Scientist: A glutamate on a helix stands out beside a largely nonpolar patch of our target, the chemotaxis protein CheB from Hyphomicrobiales.

The target sequence is: MSGFAIVVIGASLGGVHALQELAAGLNPRTPAAFFVVQHIGRHPSVLPAILNRCCALPVMHACNGQTFRAGHIYVAPPDHHLLLKQHEICLSRGPRENFARPAIDPLFRSAACGYGPKVIGVLLTGRLSDGAAGLHEIRERGGLAIVQHPVEARR

The starting nanobody is: QVQLQESGGGLVQAGGSLTLSCAVSGLTDFILAVGWFRQAPGKEREFVAAILQSSGSTYYTDSVKGRFTISRDNAKNTVFLQMNSLKPEDTAVYYCAAGLLLILSTLGRGSAYNYWGQGTQVTVSS

Predicted complex (target, then binder):
Amino acid sequence: MSGFAIVVIGASLGGVHALQELAAGLNPRTPAAFFVVQHIGRHPSVLPAILNRCCALPVMHACNGQTFRAGHIYVAPPDHHLLLKQHEICLSRGPRENFARPAIDPLFRSAACGYGPKVIGVLLTGRLSDGAAGLHEIRERGGLAIVQHPVEARR
Amino acid sequence: QVQLQESGGGLVQAGGSLTLSCAVSGLTDFILAVGWFRQAPGKEREFVAAILQSSGSTYYTDSVKGRFTISRDNAKNTVFLQMNSLKPEDTAVYYCAAGLLLILSTLGRGSAYNYWGQGTQVTVSS
Repeated sequence: MSGFAIVVIGASLGGVHALQELAAGLNPRTPAAFFVVQHIGRHPSVLPAILNRCCALPVMHACNGQTFRAGHIYVAPPDHHLLLKQHEICLSRGPRENFARPAIDPLFRSAACGYGPKVIGVLLTGRLSDGAAGLHEIRERGGLAIVQHPVEARR
Repeated sequence: QVQLQESGGGLVQAGGSLTLSCAVSGLTDFILAVGWFRQAPGKEREFVAAILQSSGSTYYTDSVKGRFTISRDNAKNTVFLQMNSLKPEDTAVYYCAAGLLLILSTLGRGSAYNYWGQGTQVTVSS
């Protein structure tokens, strides 16, 4: 098992500003790896560039089969679910969940299953239901569940 | 998990000073901000001050600027609220709160904070 926390973050469409604020506040000494699903609009390829401008941690699109490390932020690429296995990222073109791919629930559920108490789930949501079931699963397996309601929540 | 314990409350004359302390334990590497909130009888809980753990940057509600100072002990997990020039309107139960992975624009919203202390009473007599 890793010696660091697994932080999984879900944001609705239009949640880029909230992600920027969260990323800007991150402490690079926090012993954690970070994984982000943002419901993707027309310009999904720019999120890592946007976050890298305001974050002390490197941000990148996740690659299938990639070994992940503490101190890094991995963003789900377009049209793939971001899933976690032991120390490895898995990208899947499996069915849409909650009418989305990437969806928040698959990331949260796979993290909860693989890492239990090491998981911290953060849902940045307004009225979106995606992520709620996964956040509950995180809590049931001993992880921490955090909900934040950004000012501008968009689907 | 995270536990917060306030101390230092009490009765003080108007114009006087008090220092509140907040002892923070558990998951301290994940705390982005520690804040102070207060609630007077019959009123909504309101934001007083916050400090970002990584930068040490501080934030205050307008009514306490210049009178209150939030600080922290870098060697220990203790956050302080120095309250000077106290007024009867400052009478309230003061709560310490910790936010994990919060959004900076929500620093003044209690809902952004995940862990709360039990509160300490501050009473300012006229």

Colleague: Every structure and change in binding here is computed, not measured. Numbering runs sequentially along each chain, and substitutions are always in the binder.

Scientist: Asp29 in CDR1 contacts target Thr30 and Pro31, and Asn114 in CDR3 meets target Ile146. How do D29R and N114I affect binding strength?

Colleague: Predicted strength drops sharply, and no reliable pose emerges. The new arginine might repel the target's own Arg29, but neither substitution is tested alone.

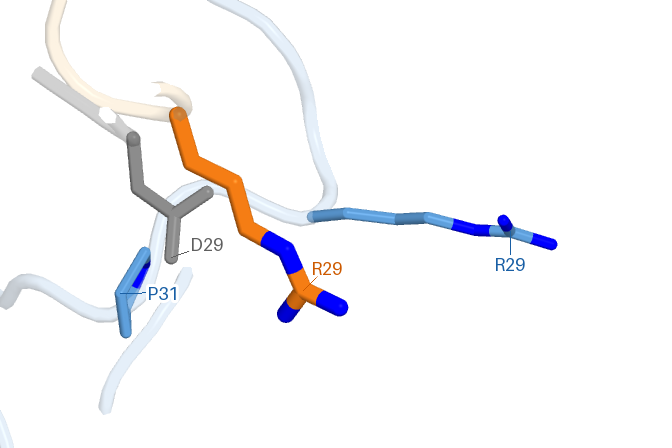
D29R near target Arg29 and Pro31, with the old side chain gray, the new orange and target residues blue. Each close-up shows one of several predicted models, with close polar atoms joined by dashes; the text goes by what most predictions agree on, which may be fewer bonds.

Scientist: Leu101 rests against target Val7 and Val122. What happens when the binder carries L101I with D29M?

Colleague: Binding probably stays level in the model, so the start remains the incumbent. Ile101 adds target Leu22, and Met29 adds target Arg29. This nonpolar patch apparently accepts either leucine or isoleucine.

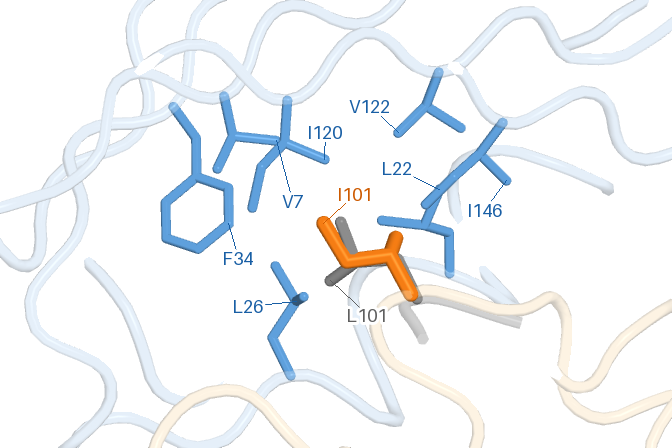
L101I among target Val7, Leu22 and Val122.

Scientist: Ile103 touches target Glu21, Leu124 and Pro150. What happens to binding in the I103Q mutant?

Colleague: It is predicted to go down. Gln103 meets target Ala18 and Glu21 but leaves Leu124 and Pro150, probably sacrificing nonpolar packing without enough compensation.

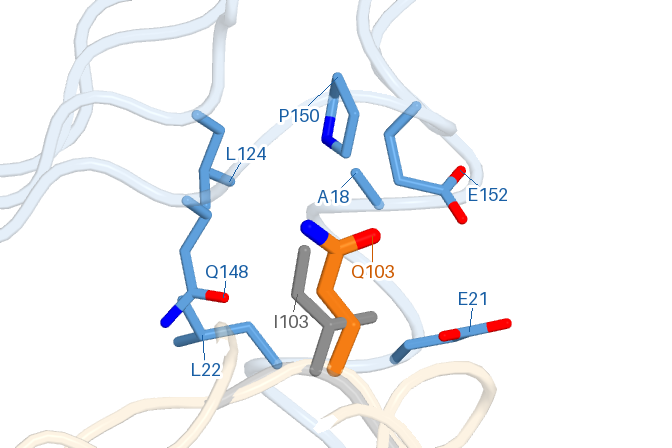
I103Q beside target Glu21, Leu124 and Pro150.

Scientist: Arg109 hydrogen-bonds to the backbone of target His149. What is the impact of R109G?

Colleague: Predicted binding strength decreases. Gly109 makes no lasting contact, and binder Ala112 loses its backbone bond to target Gln148, suggesting a loosened loop.

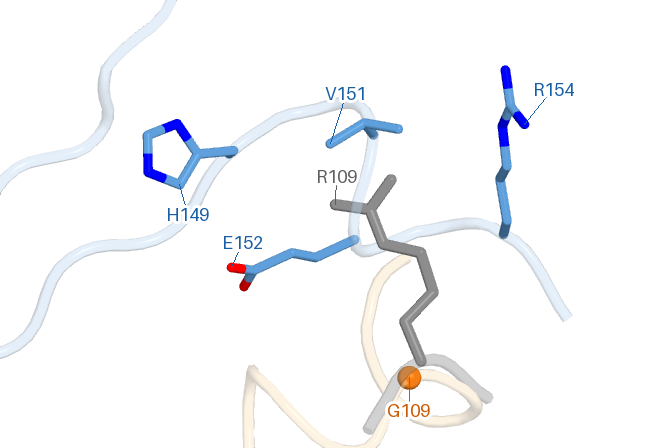
R109G near target His149 and Val151.

Scientist: What if the binder carries L101W, replacing the leucine against target Val7 and Val122?

Colleague: Modelled binding deteriorates greatly, with no dependable pose. Since isoleucine is tolerated, tryptophan is probably too bulky.

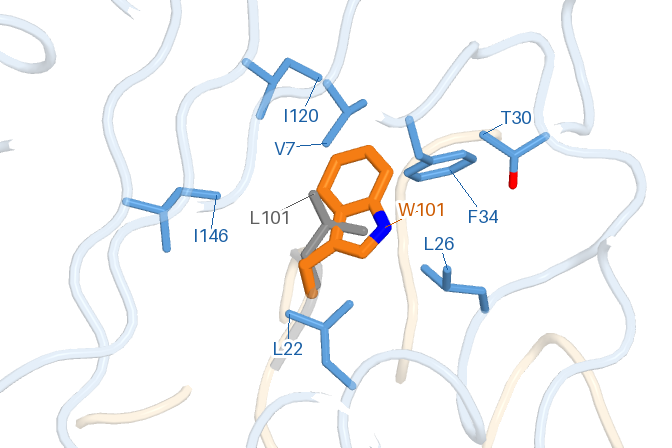
L101W among target Val7, Leu22 and Phe34.

Scientist: Ile31 has no stable contact, while Leu32 lies against target Gly25. What happens in the mutant with I31V and L32S?

Colleague: Predicted binding likely stays put, and neither is kept. Val31 stays uninvolved and Ser32 only grazes Gly25, so leucine's bulk seems dispensable.

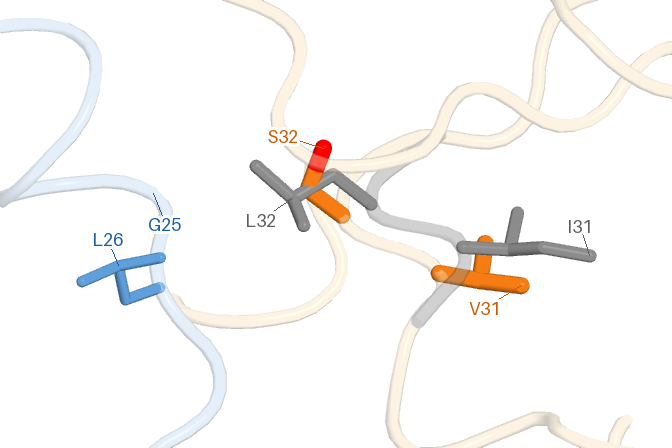
L32S and I31V near target Gly25 and Leu26.

Scientist: Phe30 nestles among target Ala5, Thr30, Pro31 and Ile120. How does F30Q with D29V affect binding strength?

Colleague: It decreases in the prediction. Gln30 merely brushes target Thr30, while Val29 reaches Ile120 but loses the backbone bond to Thr30. Removing the ring from a nonpolar hollow is a plausible cause, though not isolated.

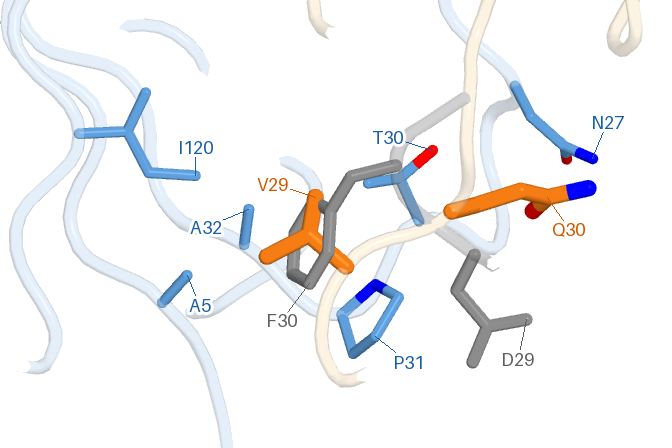
F30Q and D29V near target Ala5, Thr30, Pro31 and Ile120.

Scientist: What happens when the binder carries L32T, at the contact with target Gly25?

Colleague: Binding is expected to improve, making this the incumbent. Thr32 still meets Gly25, and the backbones of binder Leu101 and Ile103 bond to target Gln148 in place of Ala112. Those bonds also appear in mutants that gain nothing, so threonine's compact fit may be what matters.

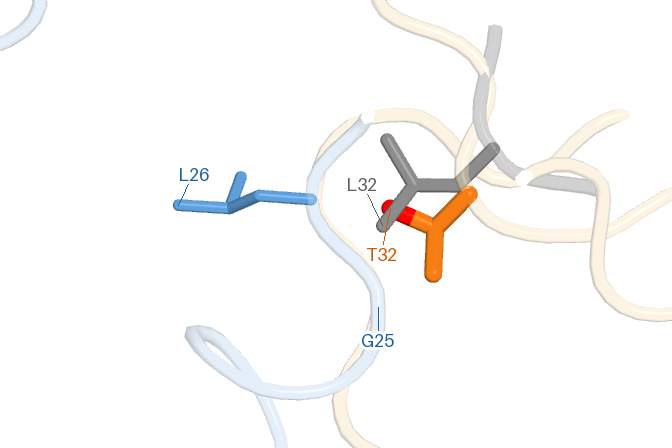
L32T beside target Gly25 and Leu26.

Scientist: Gly99 lacks a steady partner, and Ile103 now touches target Ala18, Glu21, Leu22 and Pro150. What happens in the mutant with G99V and I103L?

Colleague: Predicted binding goes far down. Val99 skims target Gln148, while Leu103 loses Glu21, Leu22 and the backbone bond to Gln148. Either change of shape could displace the loop.

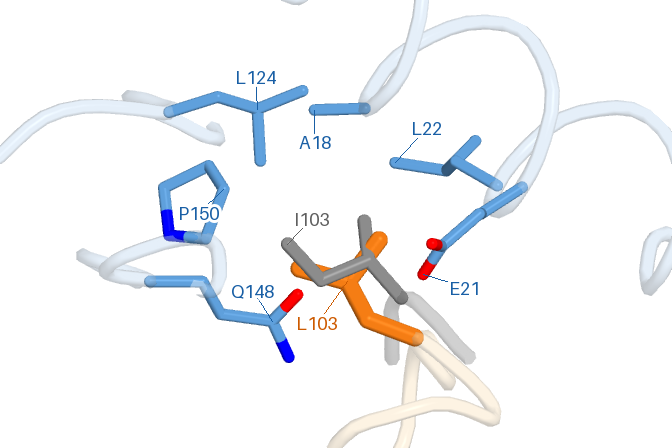
I103L among target Ala18, Glu21, Gln148 and Pro150.

Scientist: Asn114 now only grazes target Ile146. What is the impact of N114R with I103T, shortening that same isoleucine?

Colleague: Computed binding strength decreases. Thr103 loses target Leu22 and Pro150, which may outweigh Arg114 reaching target Leu144 and bonding to the Ala145 backbone.

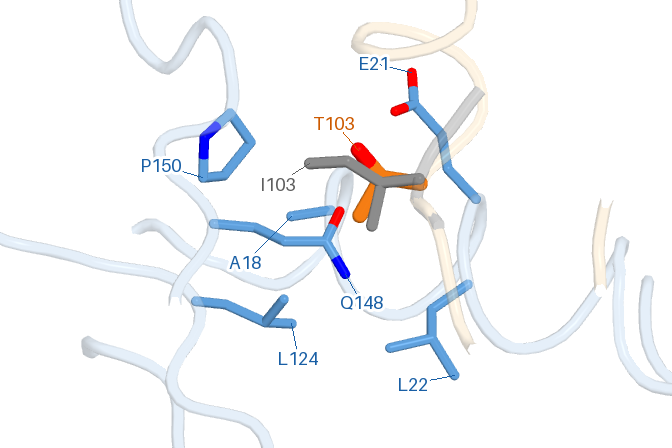
I103T near target Ala18, Leu22 and Pro150.

Scientist: Ser105 bonds to target Glu21 through backbone and side chain, and touches Val151. What if the binder carries S105N with I103Q?

Colleague: Modelled binding probably improves, and both join the incumbent. The Gln103 side chain bonds to target Gln148, Asn105 bonds to target His17 while holding Glu21, and binder Leu104 pairs backbone to backbone with Glu21. I103Q alone hurts the starting design, so glutamine's value seems to depend on its neighbours.

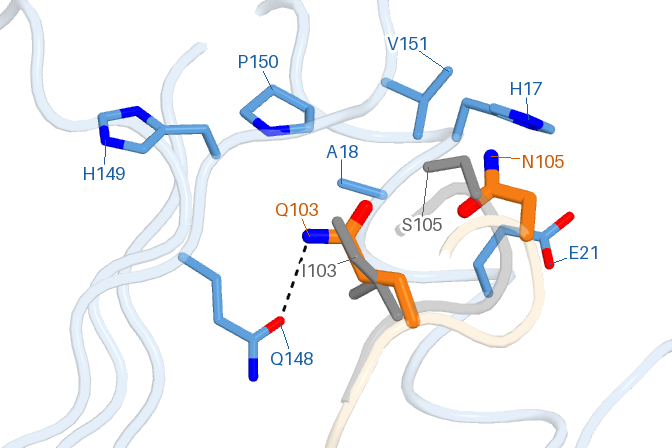
I103Q and S105N with target His17, Glu21 and Gln148.

Scientist: Leu102 only brushes target Glu21, Leu22 and Gln148. What happens in the L102G mutant?

Colleague: Predicted binding falls steeply, leaving no trustworthy pose. Such light contacts don't explain that. Perhaps glycine makes the loop too flexible.

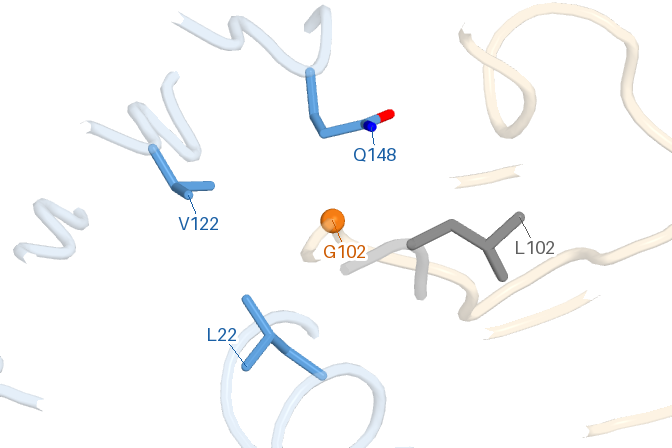
L102G near target Leu22, Val122 and Gln148.

Scientist: Asp29 still contacts target Thr30 and Pro31, and Ser54 in CDR2 touches target Asn27. How do D29P and S54N affect binding strength?

Colleague: Predicted strength increases, and both are carried forward. Pro29 keeps the old contacts, while Asn54 bonds to the backbone of target Ala24, Gly25 and Leu26. The amide may cap that helix end, and proline may stiffen CDR1, but their shares can't be separated.

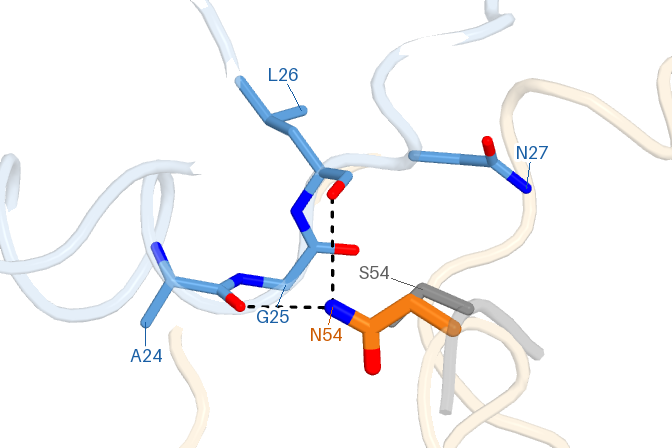
S54N beside target Ala24, Gly25 and Leu26.

Scientist: What happens when the binder carries Q103G and N105A, removing the amides bonded to target Gln148 and His17?

Colleague: Binding is expected to deteriorate badly. These positions retain only backbone bonds, and Leu104 loses its backbone pairing with target Glu21. The side chains probably both grip the target and align the loop.

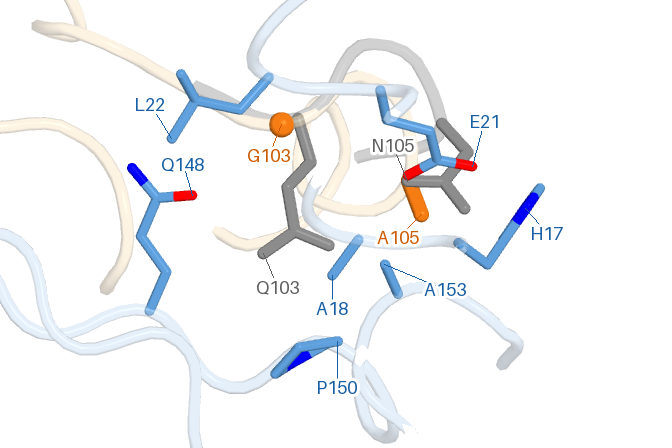
Q103G and N105A near target His17, Glu21 and Gln148.

Scientist: Pro29 sits against target Pro31, and Leu102 still makes only glancing contacts. What happens in the mutant with P29V and L102M?

Colleague: Computed binding goes far down, with no convincing pose to inspect. Either substitution might disturb the shape of its loop.

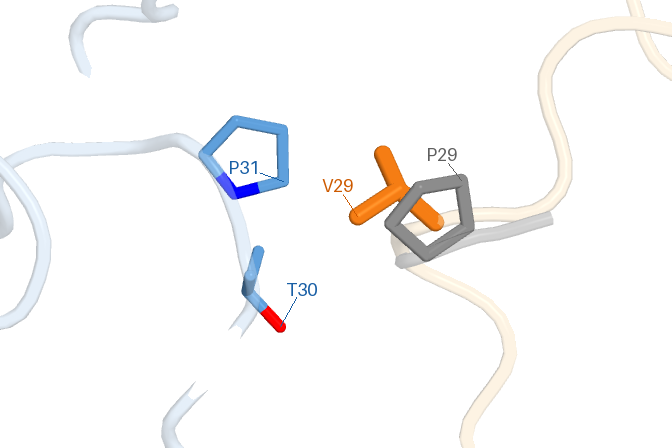
P29V, laid onto the earlier design's pose, near target Thr30 and Pro31.

Scientist: Leu100 now touches target Ile146, and Asn105 holds target His17 and Glu21. What is the impact of L100V with N105S?

Colleague: Predicted strength decreases greatly. Val100 keeps Ile146 and Ser105 bonds to Glu21, but the His17 bond and Leu104's backbone pairing vanish. That fits Gln103 relying on Asn105, although valine may contribute.

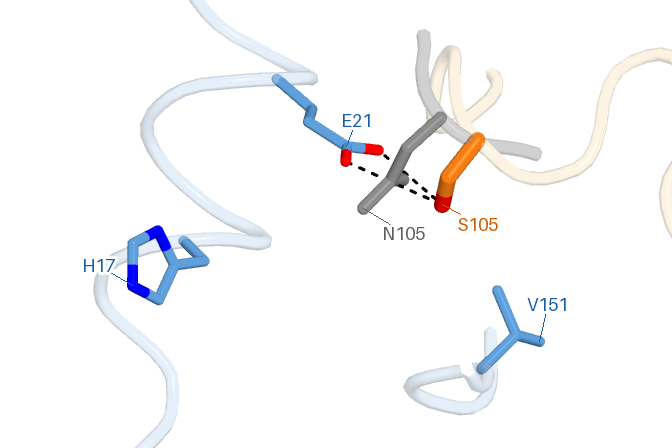
N105S with target His17, Glu21 and Val151.

Scientist: Leu104 lies along target Glu21, Ala24 and Gly25. What if the binder carries L104H, plus P29H beside target Pro31?

Colleague: Modelled binding deteriorates severely. His29 keeps proline's contacts, but His104 loses Ala24 and Gly25, and binder Asn54 loses its Gly25 bond. A polar ring may cover this helix poorly, and losing proline's rigidity could also matter.

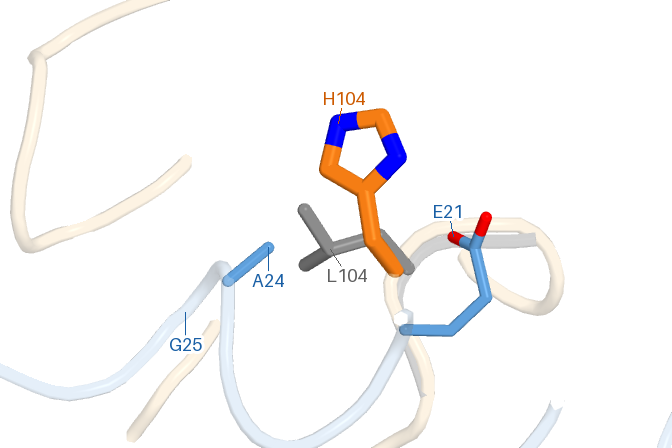
L104H against target Glu21, Ala24 and Gly25.

Scientist: Which design is best overall?

Colleague: The one carrying D29P, L32T, S54N, I103Q and S105N, which has a confidently modelled interface and is predicted to bind far better than the start.

Its sequence is: QVQLQESGGGLVQAGGSLTLSCAVSGLTPFITAVGWFRQAPGKEREFVAAILQNSGSTYYTDSVKGRFTISRDNAKNTVFLQMNSLKPEDTAVYYCAAGLLLQLNTLGRGSAYNYWGQGTQVTVSS

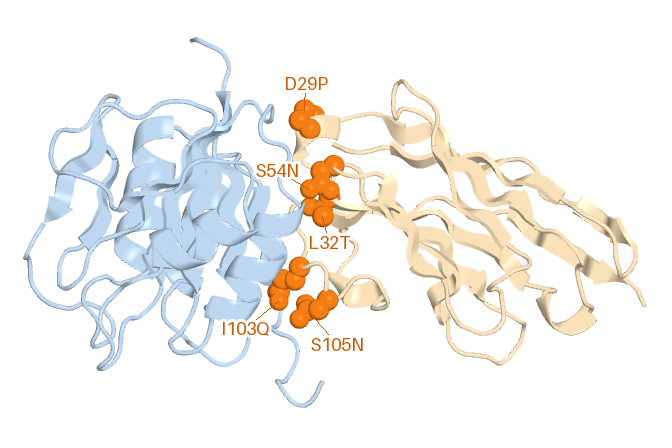
The final complex, with the target pale blue, the binder pale orange and side chains that differ from the start as orange spheres.

Scientist: So what does this target want from a binder?

Colleague: The predictions favor nonpolar contacts combined with well-placed amides. Binder Phe30 fills the hollow by target Ala5 and Ile120, Leu104 covers the helix, and compact Thr32 meets target Gly25. Binder Asn54, alongside Pro29, suits the helix end and the loop beyond it, while Gln103 and Asn105 work as a pair against target Gln148, His17 and Glu21.

They also favor a medium aliphatic residue at binder position 101, and keeping Leu102 and Arg109, although that arginine ends up near the like charge of target Arg155. They disfavor tryptophan at 101, glycine at 102 or 109, and Gln103 without Asn105. Polar replacements for Phe30 or Leu104, and stripping the amides from 103 and 105, also look costly, though that evidence comes only from paired substitutions.